Changing a minibinder against an AIG2-like family protein

The target, an AIG2-like family protein: MPLYAAYGSNMDPAQMMQRAPHSPMAGTGWLEGWRLTFGGEDIGWEGALATIVEAPGSRVFVVLYDVLPQDEARLDRWEGGELGMHNKIRLRVQTLEGSVLAWLYVLDAYEGGLPSARYLGALADAAEAASAPADYVEALRTRPCTGITP

The starting minibinder: GREREVLSEEEFVERIREFLRENADDPRARRFVENIIRLLEVVVRQFPPGDPDRNRFETRLDPRRYGSAEVVYDDAEELIRRLRELLR

Folding the sequences together gives this model.
């Protein structure tokens, strides 16, 4: 069964525990050939939402979870409750133990717009909590954003 | 979930056709199907010919309903063409 790959707020294991309590962390990895970006600013309360787009030479840090069926339904409701703008895709994630198949939520929206400073900070904090490399975390903290720093 | 519905190519195309007919007055319906096509194009680029993961695709079937289905087909590029025909 493919693992769930989180590149957004669910990178934080504490947040994931509350949203999907029976879905243990199964490691971390990289989605190579993709970059983290933002889109859907007209649907978010705090600006554009995190998503991914293909980008040769780039990579996105992900946290992997072994999601039970009941927890997947919870995650689907949480993601789908934001106006149904997310869908799923299966991609290969590179880990220290090799390539694994994972599914990810992707925003059904075009790239564009800026995240709020609060949202971007929360993403950087989640990446840090999951032990992403320090330069990846710093790159998140310094991305363009809008609004008041949290 | 793990027990998600599995559709043949023909069942999937018919479900999308009906979705578009039922929502003809809502421009978001066409956008939803355009995004399905976009994601299917990603699958084609990410999995080379001969990879079994190239011939299956998980997607939502209706943005107003939770849950997803797995679609199984022989030729992803032909499926993409059929979906584009529905949008004409």
């Amino acid at each position: 069964m493919p693992l769930y790959a989180a590149y957004g707020s669910n990178m934080d294991p504490a947040q994931m525990m509350q949203r999907a309590p029976h879905s243990p962390m199964a490691g971390t990895g990289w989605l190579e050939g993709w970059r983290l970006t933002f889109g859907g600013e007209d649907i978010g309360w705090e600006g554009a939402l995190a998503t991914i787009v293909e980008a040769p030479g780039s990579r996105v840090f992900v946290v992997l979870y072994d999601v039970l069926p009941q927890d997947e339904a919870r995650l689907d409701r949480w993601e789908g409750g934001e106006l149904g703008m997310h869908n799923k895709i299966r991609l290969r994630v590179q880990t220290l133990e090799g390539s694994v198949l994972a599914w990810l939520y992707v925003l059904d929206a075009y790239e564009g717009g800026l995240p709020s400073a609060r949202y971007l900070g929360a993403l950087a904090d989640a990446a840090e909590a999951a032990s992403a490399p320090a330069d990846y975390v710093e790159a998140l903290r310094t991305r363009p954003c809008t609004g008041i720093t949290p | 979930g793990r027990e998600r519905e599995v559709l043949s190519e023909e069942e999937f195309v018919e479900r999308i056709r009906e979705f578009l007919r039922e929502n003809a007055d809502d421009p978001r319906a066409r956008r939803f199907v355009e995004n399905i096509i976009r994601l299917l194009e990603v699958v084609v680029r990410q999995f080379p010919p001969g990879d079994p993961d190239r011939n299956r695709f998980e997607t939502r079937l209706d943005p107003r309903r939770y849950g997803s289905a797995e679609v199984v087909y022989d030729d992803a590029e032909e499926l993409i063409r059929r979906l584009r025909e529905l949008l004409r």

All structures and effects on binding described here are computed estimates, and none has been tested by experiment.

1. What happens when the starting binder, our first parent, takes p.Phe32Glu, p.Asn35Pro and p.Pro63Lys? Binder Asn35 packs against target Asp108 and hydrogen-bonds to its backbone, while Phe32 grazes that aspartate and Pro63 grazes target Gly84. The result is a large predicted loss, with no reliable bound structure. Proline may disrupt the second helix and glutamate may repel Asp108, but the changes cannot be separated.

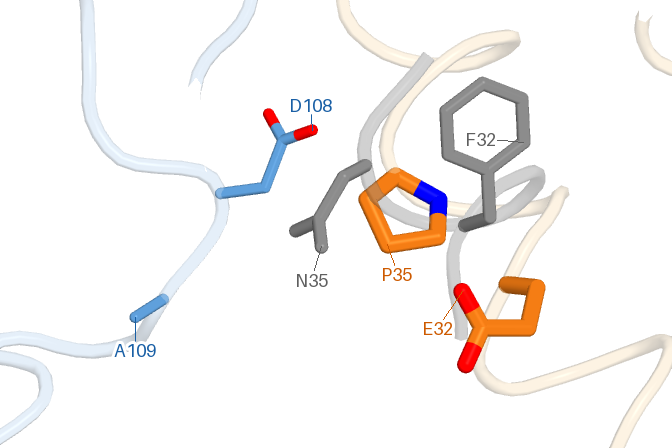
Changes p.Asn35Pro and p.Phe32Glu are overlaid on the parent's pose near target Asp108 and Ala109, with old side chains gray, new ones orange and target residues blue. Only one of the repeated predictions is pictured each time, with dashes for its possible hydrogen bonds; the discussion ignores those that don't recur across predictions.

2. What does p.Tyr66Pro do to a binder loop whose tyrosine rests on target Arg77? Predicted affinity increases, and this mutant becomes the parent. The proline only brushes target Ala73, Asp76 and Arg77, so added contact is an unlikely explanation. Its ring restricts the backbone and may hold the loop in a suitable shape.

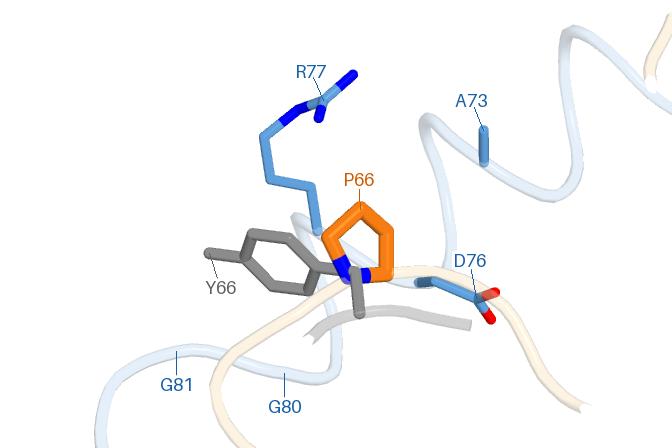
Change p.Tyr66Pro is shown with target Ala73, Asp76, Arg77, Gly80 and Gly81.

3. Does p.Ile36Leu matter, when this isoleucine in the binder's second helix hardly reaches target Asn87? It brings a predicted loss, and the parent stays. Leucine is just as remote from Asn87, and binder Pro63 gains packing on target Gly84. These contacts do not explain the result; the different branching might fit the binder's own interior less well.

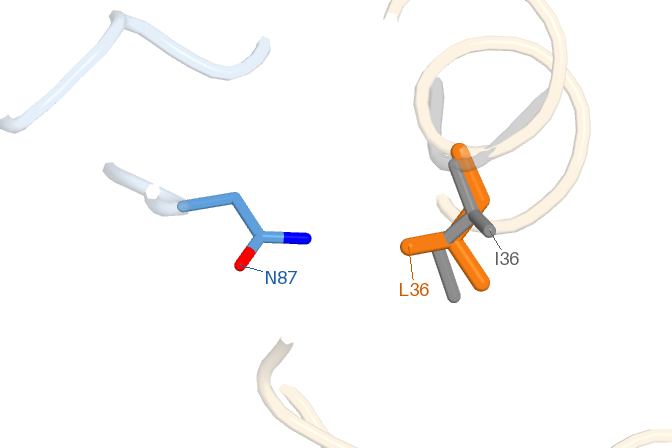
Change p.Ile36Leu is shown with target Asn87.

4. How do p.Val42Gln and p.Arg45Glu fare together? Binder Val42 lies against target Trp34, Glu54 and Ile89, and Arg45 forms a salt bridge with that glutamate. Predicted affinity decreases sharply, and no dependable pose emerges. A polar amide probably suits this largely hydrophobic patch poorly, and the charge reversal would face acid with acid. Either could be responsible.

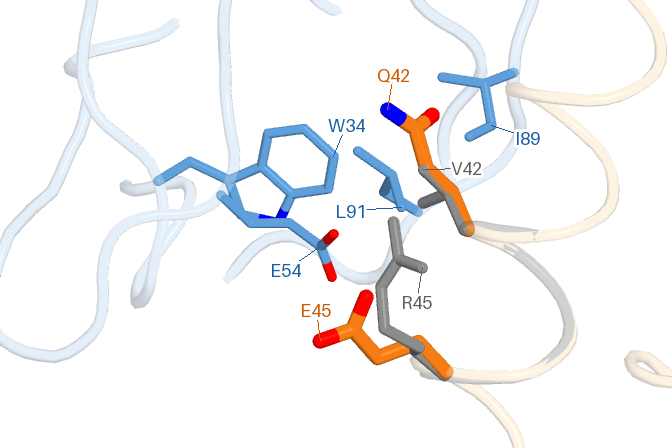
Changes p.Val42Gln and p.Arg45Glu are overlaid on the parent's pose beside target Trp34, Glu54, Ile89 and Leu91.

5. What follows from p.Phe32Lys, p.Glu58Asn and p.Glu70Arg? In the binder, Phe32 skims target Asn87 and Asp108. Glu58 makes salt bridges with target Lys88 and Arg90, though it lies near the like-charged Glu72, and Glu70 also pairs with Arg90. A large predicted loss follows, leaving the binder's placement uncertain. Removing both acids and adding an arginine plausibly sets positive against positive, although losing Phe32 may also count.

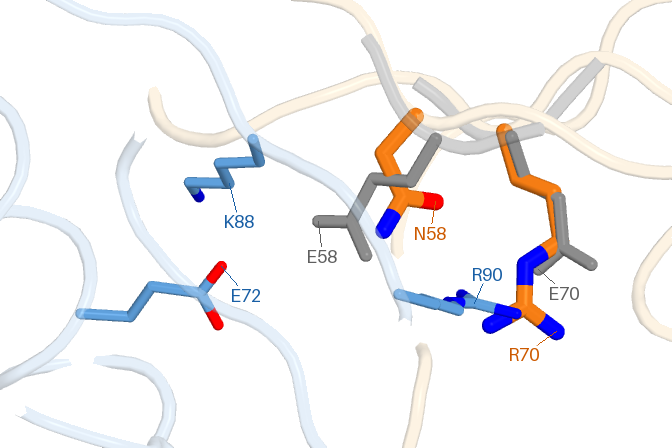
Changes p.Glu58Asn and p.Glu70Arg are overlaid on the parent's pose near target Glu72, Lys88 and Arg90.

6. Where do p.Asn35Gly, p.Phe47Tyr and p.Glu58Arg lead? Binder Asn35 holds target Asp108, Phe47 sits against target Arg92 and Leu101, and Glu58 pairs with target Lys88 and Arg90. Predicted affinity falls steeply, without a credible complex. Glycine may loosen the helix, tyrosine brings a hydroxyl that needs room, and arginine faces two positive residues. No single cause is isolated.

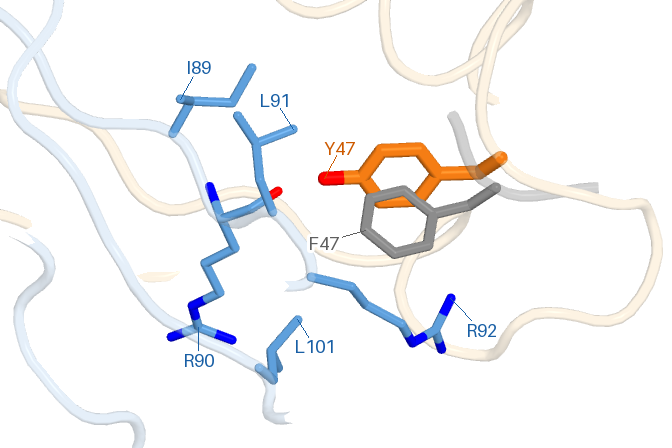
Change p.Phe47Tyr is overlaid on the parent's pose among target Ile89, Arg90, Leu91, Arg92 and Leu101.

7. What about p.Arg4His with p.Ile36Phe? Binder Arg4 forms a salt bridge with target Glu72, close to the positive Lys88 and Arg90, while Ile36 has only slight contact with target Asn87. The predicted loss is large, and the pose is unresolved. Histidine, shorter and mostly neutral, probably cannot keep the bridge, and phenylalanine may crowd a position where even leucine fares worse.

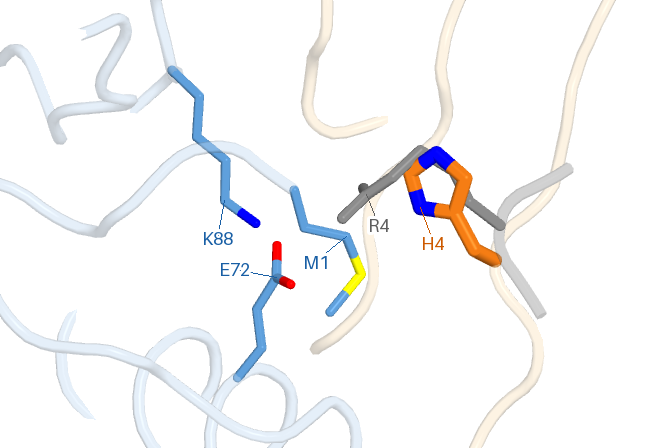
Change p.Arg4His is shown with target Met1, Glu72 and Lys88.

8. How does the binder respond to p.Arg31His, p.Glu58Phe and p.Thr59Val? Its Arg31 grazes target Asp42, Asp108 and Tyr110, Glu58 still bridges to target Lys88 and Arg90, and Thr59 hydrogen-bonds to target Asn87. There is a predicted gain, and all three changes pass into the new parent. Phe58 packs against target Lys88, Arg90 and Trp103, whereas His31 and Val59 make only faint contact. Binder Arg28 gains a salt bridge to target Glu82, and binder Arg60 settles against target Asp76 and Lys88. Lysine and arginine have long hydrocarbon stems on which a ring can rest, and the repulsion from target Glu72 is gone. That may outweigh the lost bridges, but the credit belongs to the trio.

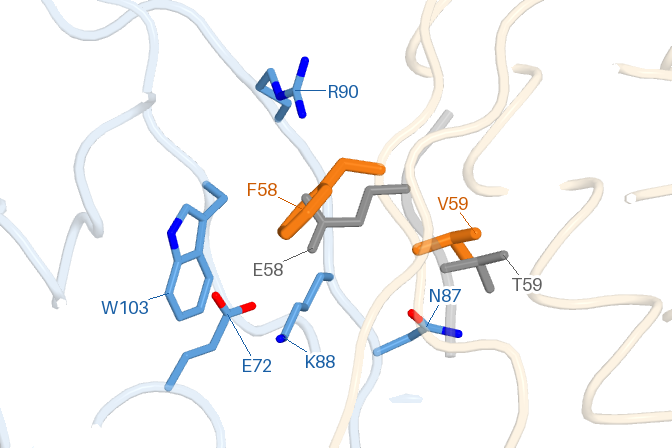
Changes p.Glu58Phe and p.Thr59Val are shown with target Glu72, Asn87, Lys88, Arg90 and Trp103.

9. What comes of p.Glu3Gln and p.Val6Leu near the binder's amino terminus? Glu3 just reaches target Pro69 and Ala73, and Val6 has no lasting contact with the target. Predicted affinity increases, making this mutant the parent. Gln3 lies against target Pro69, Glu72 and Ala73 and hydrogen-bonds to Asp76, while Leu6 remains out of contact. Binder Pro63 and Arg64 engage target Gly81 and Glu82, respectively, though binder Ser68 loses a hydrogen bond to target Glu72. A neutral amide can probably approach this acidic helix more easily than a carboxylate, but Leu6 may contribute indirectly.

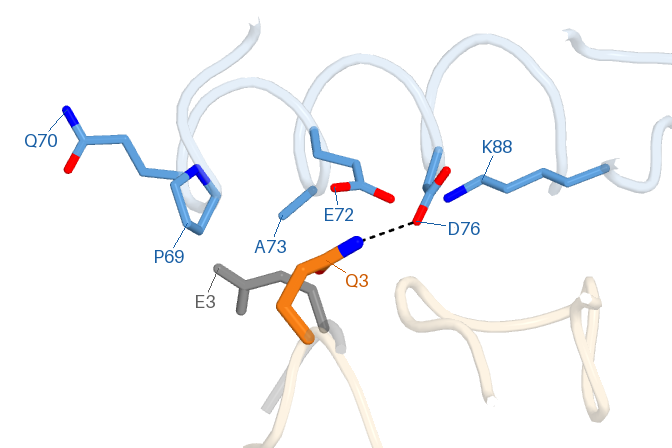
Change p.Glu3Gln is shown with target Pro69, Gln70, Glu72, Ala73, Asp76 and Lys88.

10. What if two glutamines enter, through p.Arg4Gln and p.Phe32Gln? Binder Arg4 packs on target Met1 and pairs with Glu72, and Phe32 lightly touches target Leu83, Asn87 and Asp108. The mutant shows a large predicted loss. Gln32 gains a hydrogen bond to Asn87, but Gln4 only skims Met1 and Glu72, and binder Gln3 loses most of its contacts. The missing salt bridge may release this end of the binder, and Phe32 may matter to the fold.

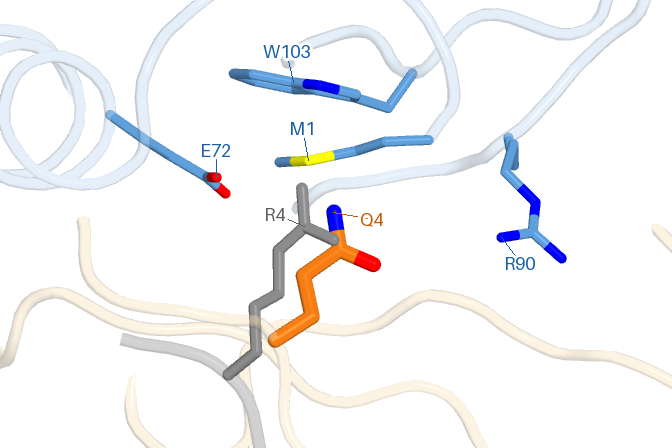
Change p.Arg4Gln is shown with target Met1, Glu72, Arg90 and Trp103.

11. What is the effect of p.Arg56Tyr with p.Arg60Asp? Binder Arg56 sits near the like-charged target Arg90. Binder Arg60 packs against target Asp76, Asn87 and Lys88, hydrogen-bonds to the backbones of Asp76 and His86, and bonds through its own backbone to Asn87. Predicted affinity decreases greatly. Tyr56 packs and hydrogen-bonds with Arg90, but Asp60 keeps only packing on Asn87, and binder Gln3 loses most of its hold. Dismantling the Arg60 network seems the likelier cause, since aspartate is short and its side chain cannot donate those bonds.

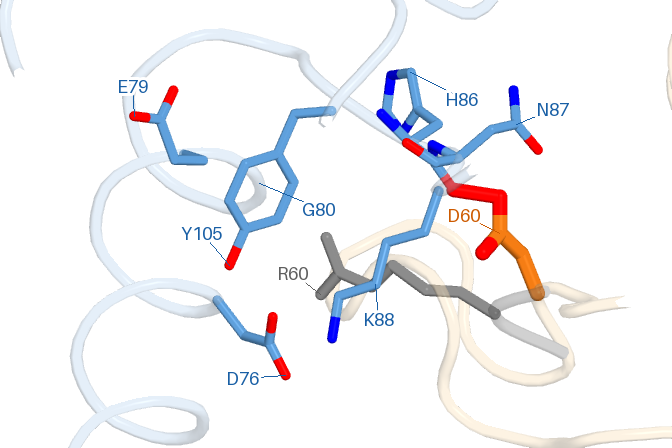
Change p.Arg60Asp is shown with target Asp76, Glu79, Gly80, His86, Asn87, Lys88 and Tyr105.

12. What does p.Arg4Glu do alone, given that the binder's arginine touches target Met1 and pairs with Glu72 but lies near the positive Arg90? It produces a predicted loss. Glu4 makes no persistent target contact, and binder Gln3 lets go of target Glu72 and Asp76, although binder His31 gains a bond to the backbone of target Asp108. Pairing with Glu72 apparently matters more than avoiding Arg90, consistent with the histidine and glutamine mutants.

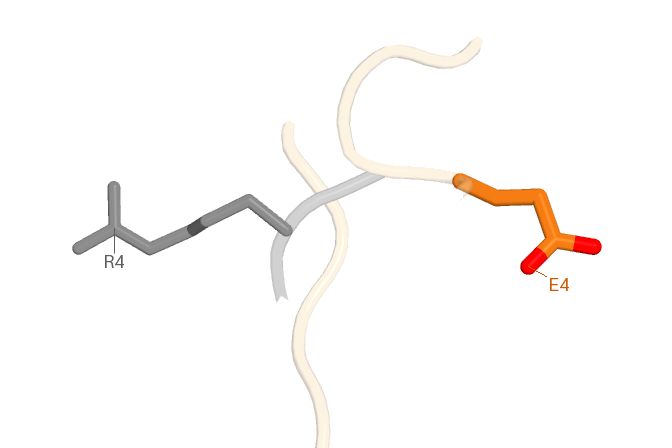
Change p.Arg4Glu is shown with the parent overlaid on the mutant's pose.

13. How do p.Phe32His, p.Asp53Ser and p.Glu70Arg play out? Binder Phe32 brushes target Leu83, Asn87 and Asp108, Asp53 pairs with target Arg92 and rests on Leu101, and Glu70 pairs with target Arg90. The predicted loss is severe, and no trustworthy pose is found. Two target arginines would each lose an acidic partner, which may explain it, though every mutant replacing Phe32 has also fared badly.

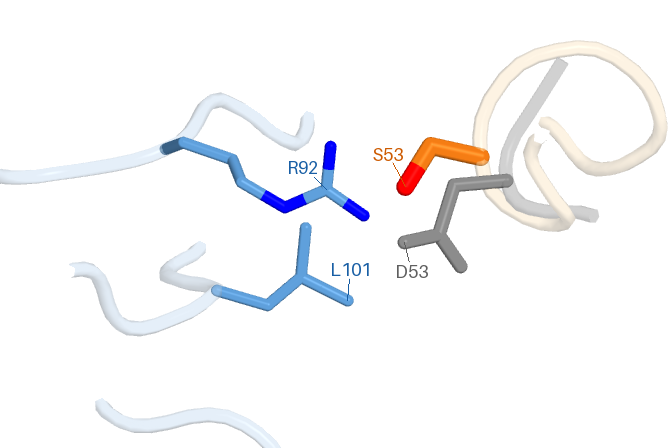
Change p.Asp53Ser is overlaid on the parent's pose beside target Arg92 and Leu101.

14. What happens with p.Val43Asp, where the binder's valine packs against target Ile89? Predicted affinity drops sharply. Asp43 forms a salt bridge with target Arg90, and binder Gln46 and Arg56 gain backbone hydrogen bonds, but the packing on Ile89 disappears. The new polar contacts probably cannot repay the cost of putting a charge into a hydrophobic contact.

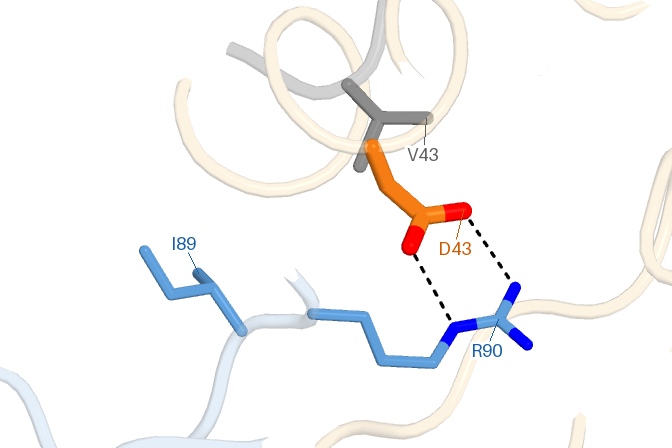
Change p.Val43Asp is shown with target Ile89 and Arg90.

15. And p.Pro63Ile? This binder loop proline packs on target Leu83 and shares a backbone hydrogen bond with target Gly81. A large predicted loss results. The pose shifts, Ile63 merely grazes target Gly84, and binder Gln3 loses most of its contacts. Proline probably sets a loop shape that isoleucine cannot maintain, which would also fit the earlier mutant containing Lys63.

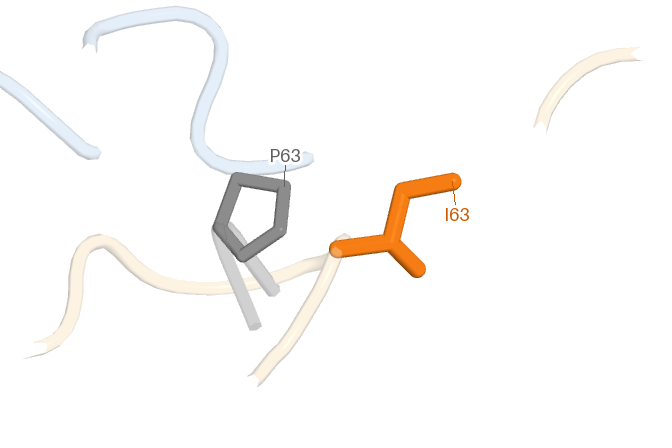
Change p.Pro63Ile is shown with the parent overlaid on the mutant's pose.

16. What does a hydroxyl do, introduced by p.Phe58Tyr on the binder ring that lies against target Lys88, Arg90 and Trp103? Predicted affinity is essentially unchanged, and the parent is retained. Tyr58 keeps that packing, reaches target Met1 and hydrogen-bonds to Glu72. Elsewhere, binder Phe19 leaves target Leu83 and binder Asn35 loses a bond to target Asp108. Gains and losses may cancel, with the shared ring doing the main work.

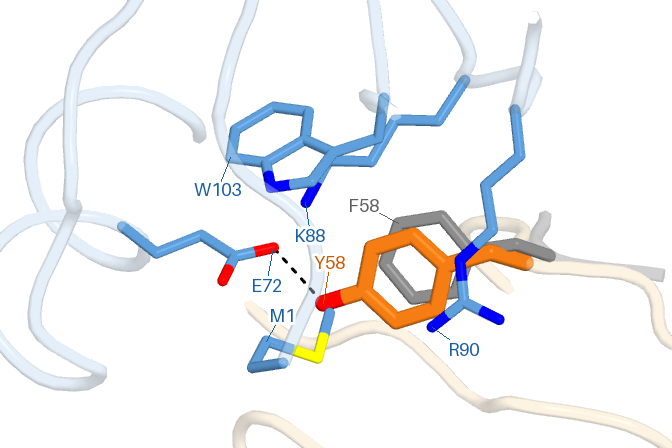
Change p.Phe58Tyr is shown with target Met1, Glu72, Lys88, Arg90 and Trp103.

17. What results from p.Gln3Arg, p.Phe58Arg and p.Pro66Tyr? Binder Gln3 lies along target Pro69, Glu72 and Ala73 and bonds to Asp76, Phe58 covers target Lys88, Arg90 and Trp103, and Pro66 now packs on target Ala73, Asp76 and Arg77. Predicted affinity decreases markedly, with no convincing bound arrangement. Arg58 would again face positive residues, and Tyr66 undoes an earlier predicted gain; the part played by Arg3 is unknown.

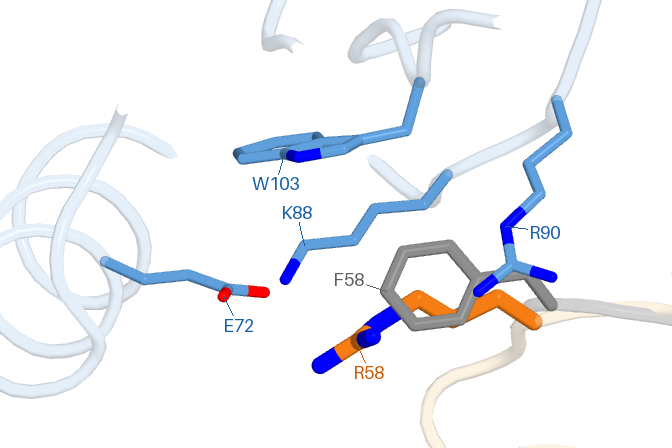
Change p.Phe58Arg is overlaid on the parent's pose near target Glu72, Lys88, Arg90 and Trp103.

The best design is mutant 9, which carries p.Glu3Gln, p.Val6Leu, p.Arg31His, p.Glu58Phe, p.Thr59Val and p.Tyr66Pro. It shows a large predicted gain over the start, and its interface is modelled with confidence.

Its sequence: GRQRELLSEEEFVERIREFLRENADDPRARHFVENIIRLLEVVVRQFPPGDPDRNRFFVRLDPRRPGSAEVVYDDAEELIRRLRELLR

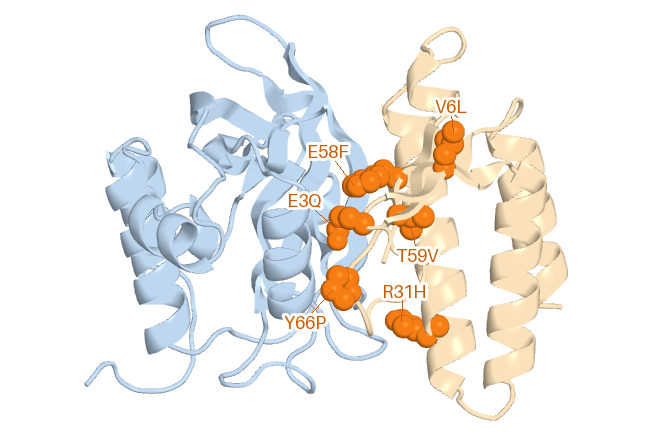
The final complex has the target in pale blue, the binder in pale orange and side chains differing from the start as orange spheres.

The predictions favor hydrophobic side chains at binder positions 39, 42 and 43 over target Ile89, and an aromatic ring at binder position 58, either phenylalanine or tyrosine, across target Lys88, Arg90 and Trp103. Along the target helix bearing Glu72 and Asp76, they favor the binder's neutral Gln3, positive Arg4 and long, bond-donating Arg60. Prolines at binder positions 63 and 66 appear to shape the neighboring loop.

Around this center, binder Arg45 pairs with target Glu54, Asp51 and Asp53 with target Arg92, and Glu70 with target Arg90. Binder Phe47 packs on target Leu101, and Asn35 bonds to target Asp108. Support for these is less direct, since none is changed alone.

The predictions argue against a charge at binder position 43, positive residues at 58 or 70, and replacing Arg4, Arg60 or Pro63. They also counsel care with binder Phe32 and Ile36, despite their faint target contacts. An extra hydrogen bond or salt bridge is not enough for a predicted gain when existing packing is lost.